# Editing a nanobody against Peptidase M15

An isoleucine sitting in a loop, followed directly by a glutamate and a histidine, was the landmark of this site on Peptidase M15 from Bacteroidales: a greasy side chain with polar neighbours. All structures and outcomes below came from a structural model, so they are plausible predictions that have not been checked by experiment.

Target sequence: MNPFPVREPEREKLSEHFTITEMSRSATAIRHGWDNKPTELAVVNLRLLCENVLEPLRRRFGVLRITSGYRSKKVNEAVGGAEFSQHLYGEAADIFVPNAEVGKKMFDFIRQTLPYDQLIYECRRRDNAQWIHVSYSIEHLRRQHFMHYEMPDNSAKALRKVG

Starting nanobody: QVQLQESGGGLVQPGGSLRLSCAASGFTFSDYSMNWVRQAPGEGREWVSSIFKIGDATYYADSVKGRFTIARDNVKNTLYLLMDSLKSDDTAVYYCARRNPRGAYLTRRGWSWGQGTQVTVSS

Here is the predicted structure of the unmutated complex.
Amino acid sequence: MNPFPVREPEREKLSEHFTITEMSRSATAIRHGWDNKPTELAVVNLRLLCENVLEPLRRRFGVLRITSGYRSKKVNEAVGGAEFSQHLYGEAADIFVPNAEVGKKMFDFIRQTLPYDQLIYECRRRDNAQWIHVSYSIEHLRRQHFMHYEMPDNSAKALRKVG
Amino acid sequence: QVQLQESGGGLVQPGGSLRLSCAASGFTFSDYSMNWVRQAPGEGREWVSSIFKIGDATYYADSVKGRFTIARDNVKNTLYLLMDSLKSDDTAVYYCARRNPRGAYLTRRGWSWGQGTQVTVSS
């Protein structure tokens, strides 16, 4: 006997393989007891990001580990995100990169074949964490891409354009 | 500078209809997705509808889907909201809104707003 009611699957689903739960999961929100439920507009944006970017990427590389998708204002502030981060609007996702070889292949595939607004290869030196930040926006698709290395002395980040 | 001026609000009975208009100036209207947002007394602002810059993709909050229609005229720089089957829960000030570009140095707010137009649905 299942003690929990079945949720409404149509409202939870964003695309074939992605759900609101996955794209709004936040260890930071859980740790602080904060709600990280996306707004209705953010859900629209998340659906577009999933359909136009994440699903094609998943078809090429297999299951993706999304480390950050939608961020409420509180979550964004706590993780040191920019004041007008696209994560606040459901327009961006951070994708775990297991190693530089896979990361380069994923980055180059997105850059060469998919629609995007921003594409950033992130590398945090203190623990060698790597991820790809990718965004999709109905406002604009600037197709900007960077390699980004975290500076050791603070949370400020240096951006480098990858030509 | 961005200017947005809403009109067309008023008092209607439940089940009635209204058409809201928003005249836009101070920016290239056709380059932006446009939005309707509403605010009921004592509540936060609630997104209602969006329309893509070309006018061929539209999005609606669940609470208004099937009853409201967003439209735009890029020649007249005007955004519209056609509201049918109005309910008391639709009573609010309705704002025309544009999302400010990410990284734009000239603005630190997330949105540019008009002054709003009052819609009141009598009980």

Numbering is sequential along each chain, with no antibody scheme, and every edit was made in the binder.

That isoleucine was target I138. Binder F52 rested against it, and binder S33 hydrogen-bonded to its backbone. Binder W47, Y59 and W111 covered a helical patch of the target made of E40, L41, V44 and L48, while binder R99 formed a salt bridge with target E91.

## 1. S50→V

Binder S50, in CDR2, only grazed target L41. When introduced into this binder, S50→V had no appreciable effect on predicted binding. The valine did settle against L41, but that small hydrophobic gain apparently counted for little. The starting design remained the running best.

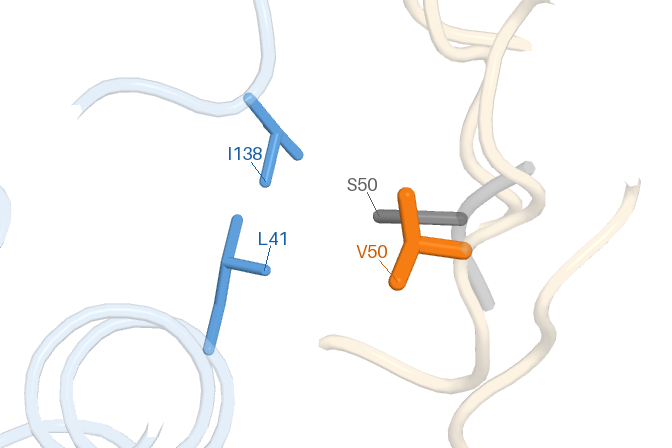
S50→V beside target L41 and I138, with the old side chain gray, the new one orange and target residues blue. Dashes in these pictures mark polar contacts in a single prediction; some don't hold up in repeat predictions, and the text doesn't count them.

## 2. S33→F

This edit replaced the CDR1 serine that hydrogen-bonded to the backbone of target I138. Against the target, the mutant was predicted to perform worse than the running best. The model could not place it reliably, so its contacts were unknown. A phenyl ring may simply have been too large so near the target's backbone.

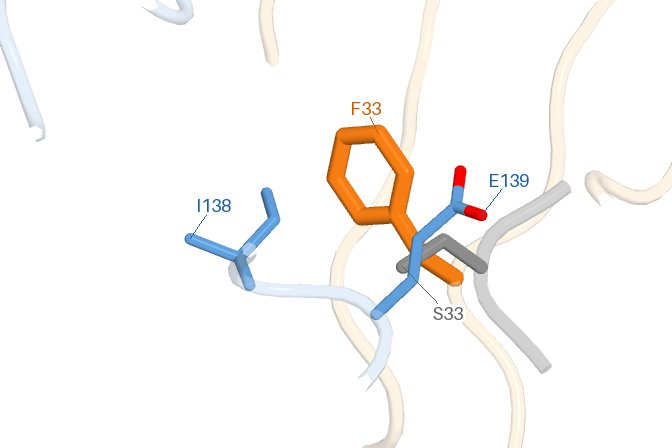
S33→F with target I138 and E139.

## 3. Y32→H

Binder Y32, in CDR1, made only glancing contact with target E139. The computed effect of Y32→H on binding was neutral. Histidine brushed E139 just as lightly, suggesting that neither ring contributed much, and the tyrosine stayed.

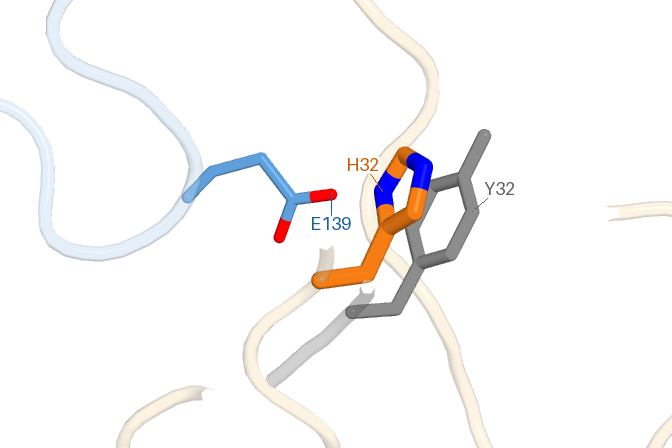
Y32→H with target E139.

## 4. S33→R, K53→F and R108→I

Binder S33 held the hydrogen bond to target I138, K53 in CDR2 skimmed target E139 and H140, and R108 in CDR3 skimmed target E83 and F84. Compared with the running best, these edits produced far looser predicted binding. No dependable pose emerged. Another large residue at position 33 was a reasonable suspect, though the other two edits could have shared the blame.

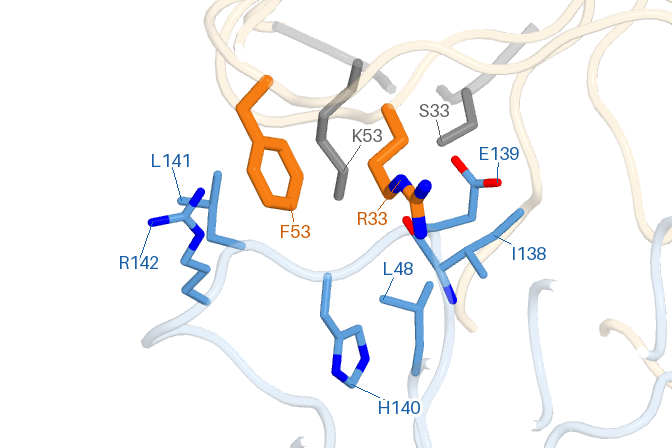
S33→R and K53→F with target L48 and the stretch from I138 to R142.

## 5. S33→Y, R99→D and R108→E

Along with S33 at target I138 and R108 near target E83 and F84, this mutant changed CDR3's R99, which lay against target Y89 and E139 and paired with E91. After these edits, the binder was expected to hold on more loosely than the running best. Its placement was uncertain. Turning two arginines into acids near target glutamates plausibly caused repulsion, but that could not be separated from the tyrosine's bulk.

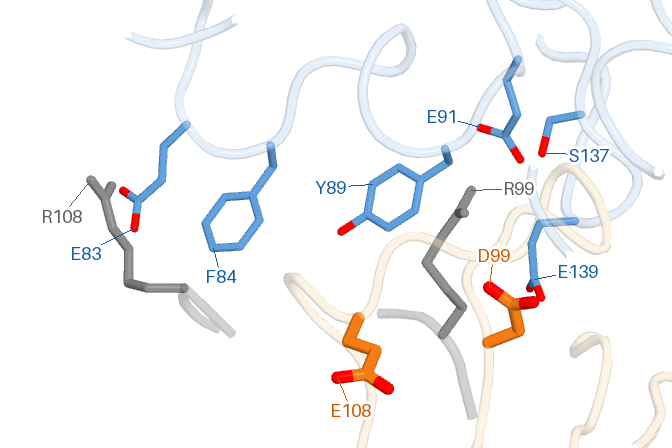
R99→D and R108→E, laid onto the earlier design's pose, with target residues including E83, Y89, E91 and E139.

## 6. S33→A, K53→Y and R102→Y

Binder R102, in CDR3, leaned on target Q86 and sat near the like charge of target R142, while S33 and K53 faced the target's I138 loop. Introduced together, the three edits were predicted to impair binding. With no trustworthy pose, contacts could not explain why. Crowding by alanine was unlikely, which left either tyrosine, or the combination, in question.

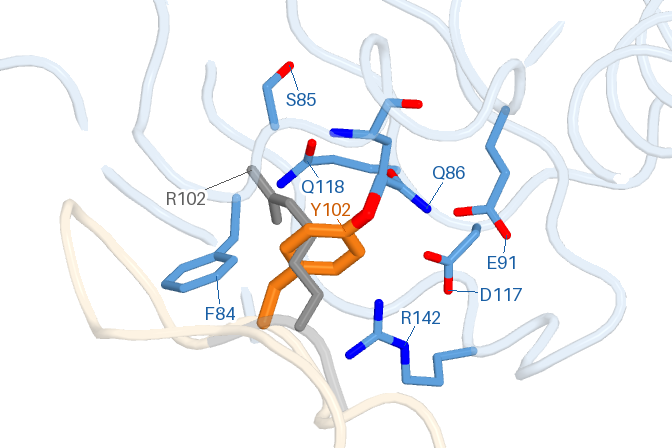
R102→Y with target residues including F84, Q86 and R142.

## 7. S33→E, S50→V and R108→I

The old residues supplied the hydrogen bond to target I138, a light touch on target L41, and another on target E83 and F84, respectively. This mutant performed far worse than the running best in the model, and it had no well-defined pose. Since S50→V alone had been neutral, suspicion fell on the other two edits. A glutamate at 33 would have brought both length and negative charge near target E139. The starting design still stood.

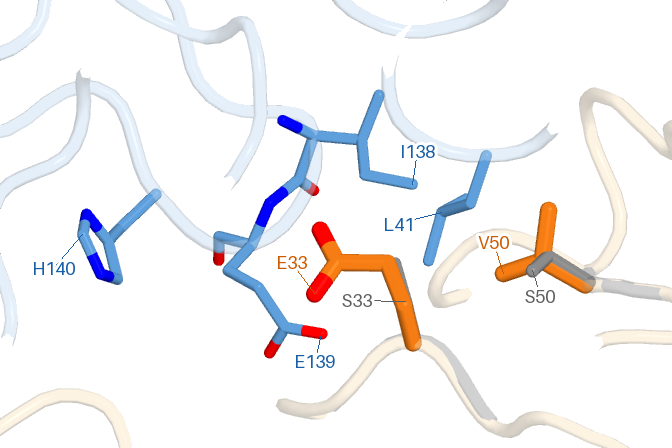
S33→E and S50→V, laid onto the earlier design's pose, with target L41, I138, E139 and H140.

## 8. S33→A, F52→I and P101→S

Binder S33 and CDR2's F52 both engaged target I138, while P101 in CDR3 just reached target H140. The predicted effect on binding was favorable, and this mutant became the running best.

The binder shifted on the target. A33 now nestled against target E139, I52 kept the contact with I138, and S101 remained at the fringe of H140. The serine hydrogen bond at 33 was therefore dispensable in this setting. Smaller side chains and a CDR3 freed of its proline may have let the loops seat better, but no single edit could take the credit.

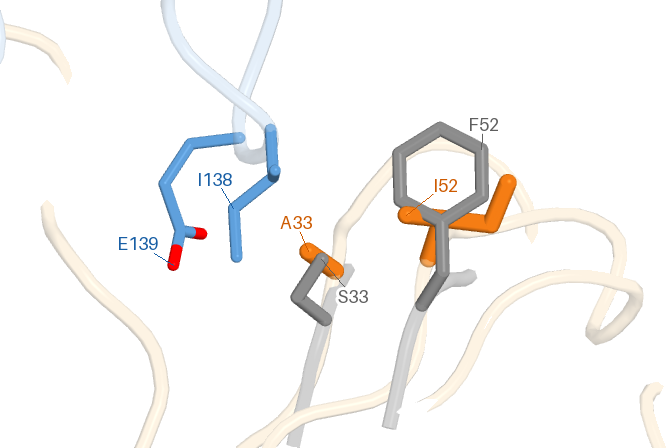
S33→A and F52→I with target I138 and E139.

## 9. S50→V, S101→R and R102→V

In the new running best, all three residues made only marginal contacts: S50 with target L41 and I138, S101 with target H140, and R102 with target R142. Compared with that design, the edits produced tighter predicted binding, and all were carried forward.

R101 hydrogen-bonded to the backbone of target E139 and lay along H140. V50 remained marginal, and V102 had no lasting contact. As the pose moved again, binder A33 traded target E139 for I138, W47 lost target V44, and Y59 lost target L48. Moving the arginine one place along probably helped by reaching the loop while taking a positive charge away from target R142, although neither change was tested alone.

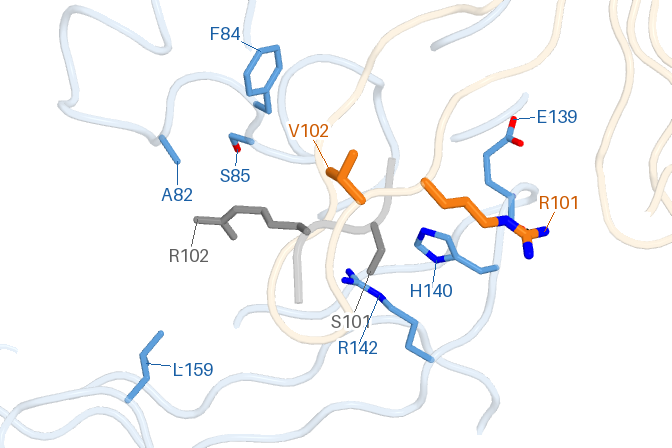
S101→R and R102→V with target residues including E139, H140 and R142.

## 10. Y59→W, R108→M and W111→V

Binder Y59 in CDR2 sat on target V44, R108 grazed target F84, and W111 in CDR3 covered target L41. After these edits, the modelled binder held on more loosely than the running best.

W59 actually reached further, touching target V44, L48 and I138, and M108 still grazed F84. Binder V50 took over from A33 against I138. V111, however, made no steady contact. Losing the large ring over L41 may have outweighed anything gained at 59.

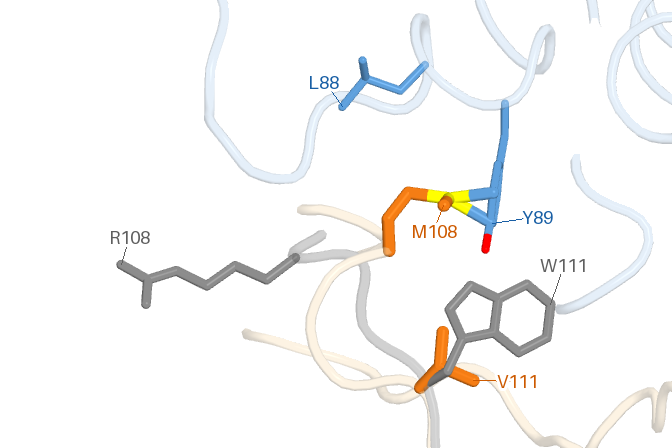
R108→M and W111→V with target L88 and Y89, the old binder laid onto the new pose.

## 11. Y59→T

Here only the tyrosine resting on target V44 changed. When introduced into this binder, Y59→T severely impaired predicted binding. The model found no convincing placement. Threonine was probably too short to cover the hydrophobic face of the helix as an aromatic ring could, and as a lone edit it gave direct evidence that this position mattered.

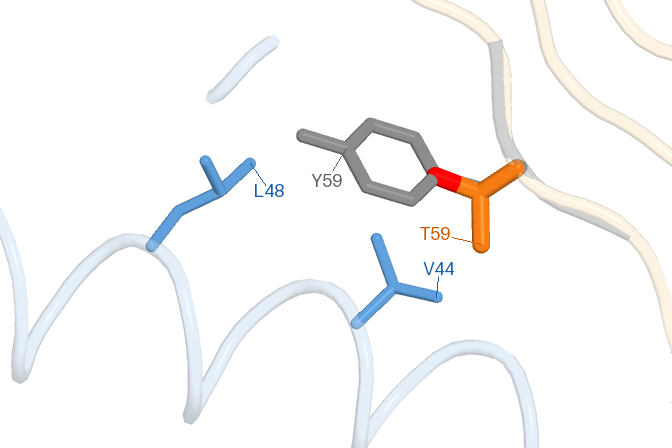
Y59→T, laid onto the earlier design's pose, with target V44 and L48.

## 12. I54→S

Binder I54, in CDR2, had no persistent contact with the target. The I54→S mutant was predicted to perform better than the running best, and it took over that role.

Serine made no steady contact either, but the pose shifted, with binder V50 gaining a contact with target I138 and A33 losing one. The contacts did not really explain the gain. An indirect effect on the shape of CDR2 was one possibility.

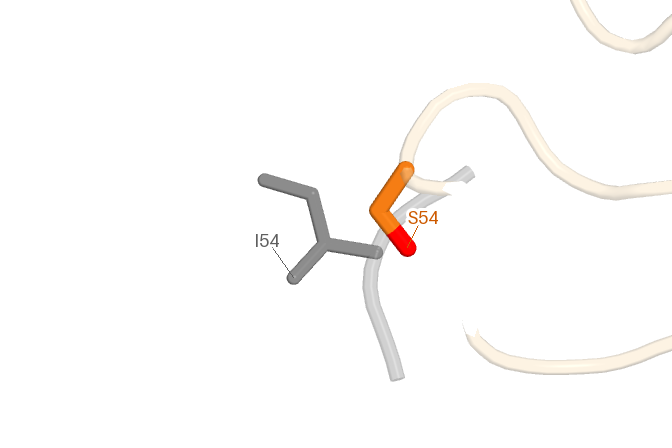
I54→S, with no target residue close enough to be drawn.

## 13. Y32→R, R99→I and V102→Y

Binder Y32 brushed target E139, R99 held target Y89, E139 and E91, and V102 had no regular partner. The computed effect of these edits on binding was strongly detrimental.

In a shifted pose, R32 gained a salt bridge with target E139, but I99 merely grazed target L41, and Y102 found no steady contact. The likeliest cause was the loss of R99, whose long chain and charged tip suited a spot bordered by a tyrosine and two glutamates. A new salt bridge elsewhere did not rescue the mutant.

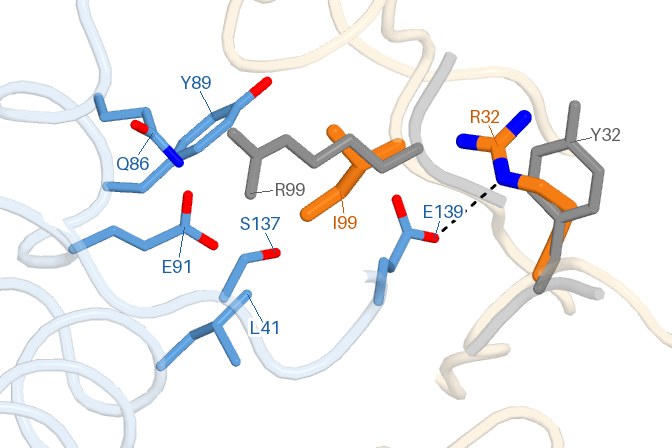
R99→I and Y32→R with target residues including L41, Y89, E91 and E139.

## 14. Y32→R, Y59→R and T107→W

By now binder Y59 lay across both target V44 and L48, while Y32 lightly touched target E139 and CDR3's T107 lightly touched target F84. Compared with the running best, the edits produced much looser modelled binding. No reliable pose was available to inspect. A charged side chain on that hydrophobic patch seemed the likeliest problem, in keeping with mutant 11, though the other edits were not cleared.

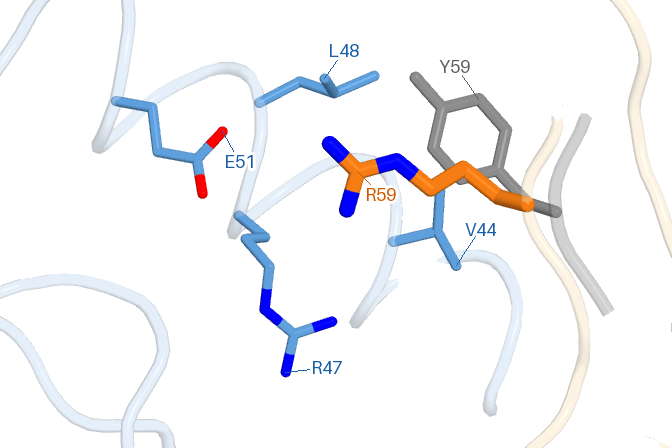
Y59→R with target V44, R47, L48 and E51.

## 15. R101→S, R109→M and W111→V

All three edits fell in CDR3. R101 gripped the backbone of target E139 and lay against H140, R109 skimmed target F84, and W111 covered target L41. After these edits, the binder was predicted to hold on far more loosely than the running best. None of the replacements kept a steady contact. Giving up both the loop and the helix contacts probably explained the size of the drop.

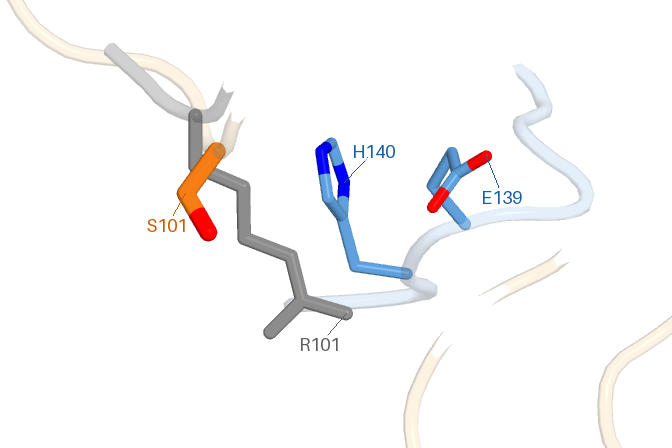
R101→S with target E139 and H140.

## The overall best design

Mutant 12 was the overall best, with a confidently modelled interface and far better predicted binding than the start. It carried S33→A, S50→V, F52→I, I54→S, P101→R and R102→V.

Final sequence: QVQLQESGGGLVQPGGSLRLSCAASGFTFSDYAMNWVRQAPGEGREWVSVIIKSGDATYYADSVKGRFTIARDNVKNTLYLLMDSLKSDDTAVYYCARRNRVGAYLTRRGWSWGQGTQVTVSS

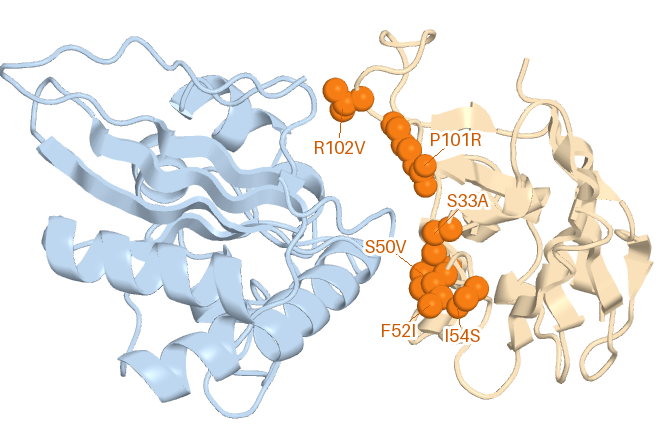
The whole final complex, with the target pale blue, the binder pale orange and side chains that differ from the start as orange spheres.

## What this target wants from a binder

On the target's helical patch, the predictions favored large aromatics: binder Y59 over V44 and L48, W111 over L41, and the framework's W47 over E40, L41 and V44. The evidence was cleanest for Y59, since W111 changed only alongside other edits and W47 never changed. Binder D62 added a backbone hydrogen bond with target E40, although both D62 and binder E46 put negative charge near that glutamate, at an untested cost.

Around target I138, the favored binder residues were compact and nonpolar, with V50 and I52 making contact and a small alanine at 33. The polar part of the site suited two binder arginines: R99 for target E91, Y89 and E139, and R101 for the E139 backbone and H140. Serine was preferred to isoleucine at binder position 54, despite making no steady contact.

The predictions argued against large residues at binder position 33, short or charged ones at 59, shrinking W111, and removing either of those arginines. Most of those warnings came from combined edits, so they were tendencies rather than isolated effects.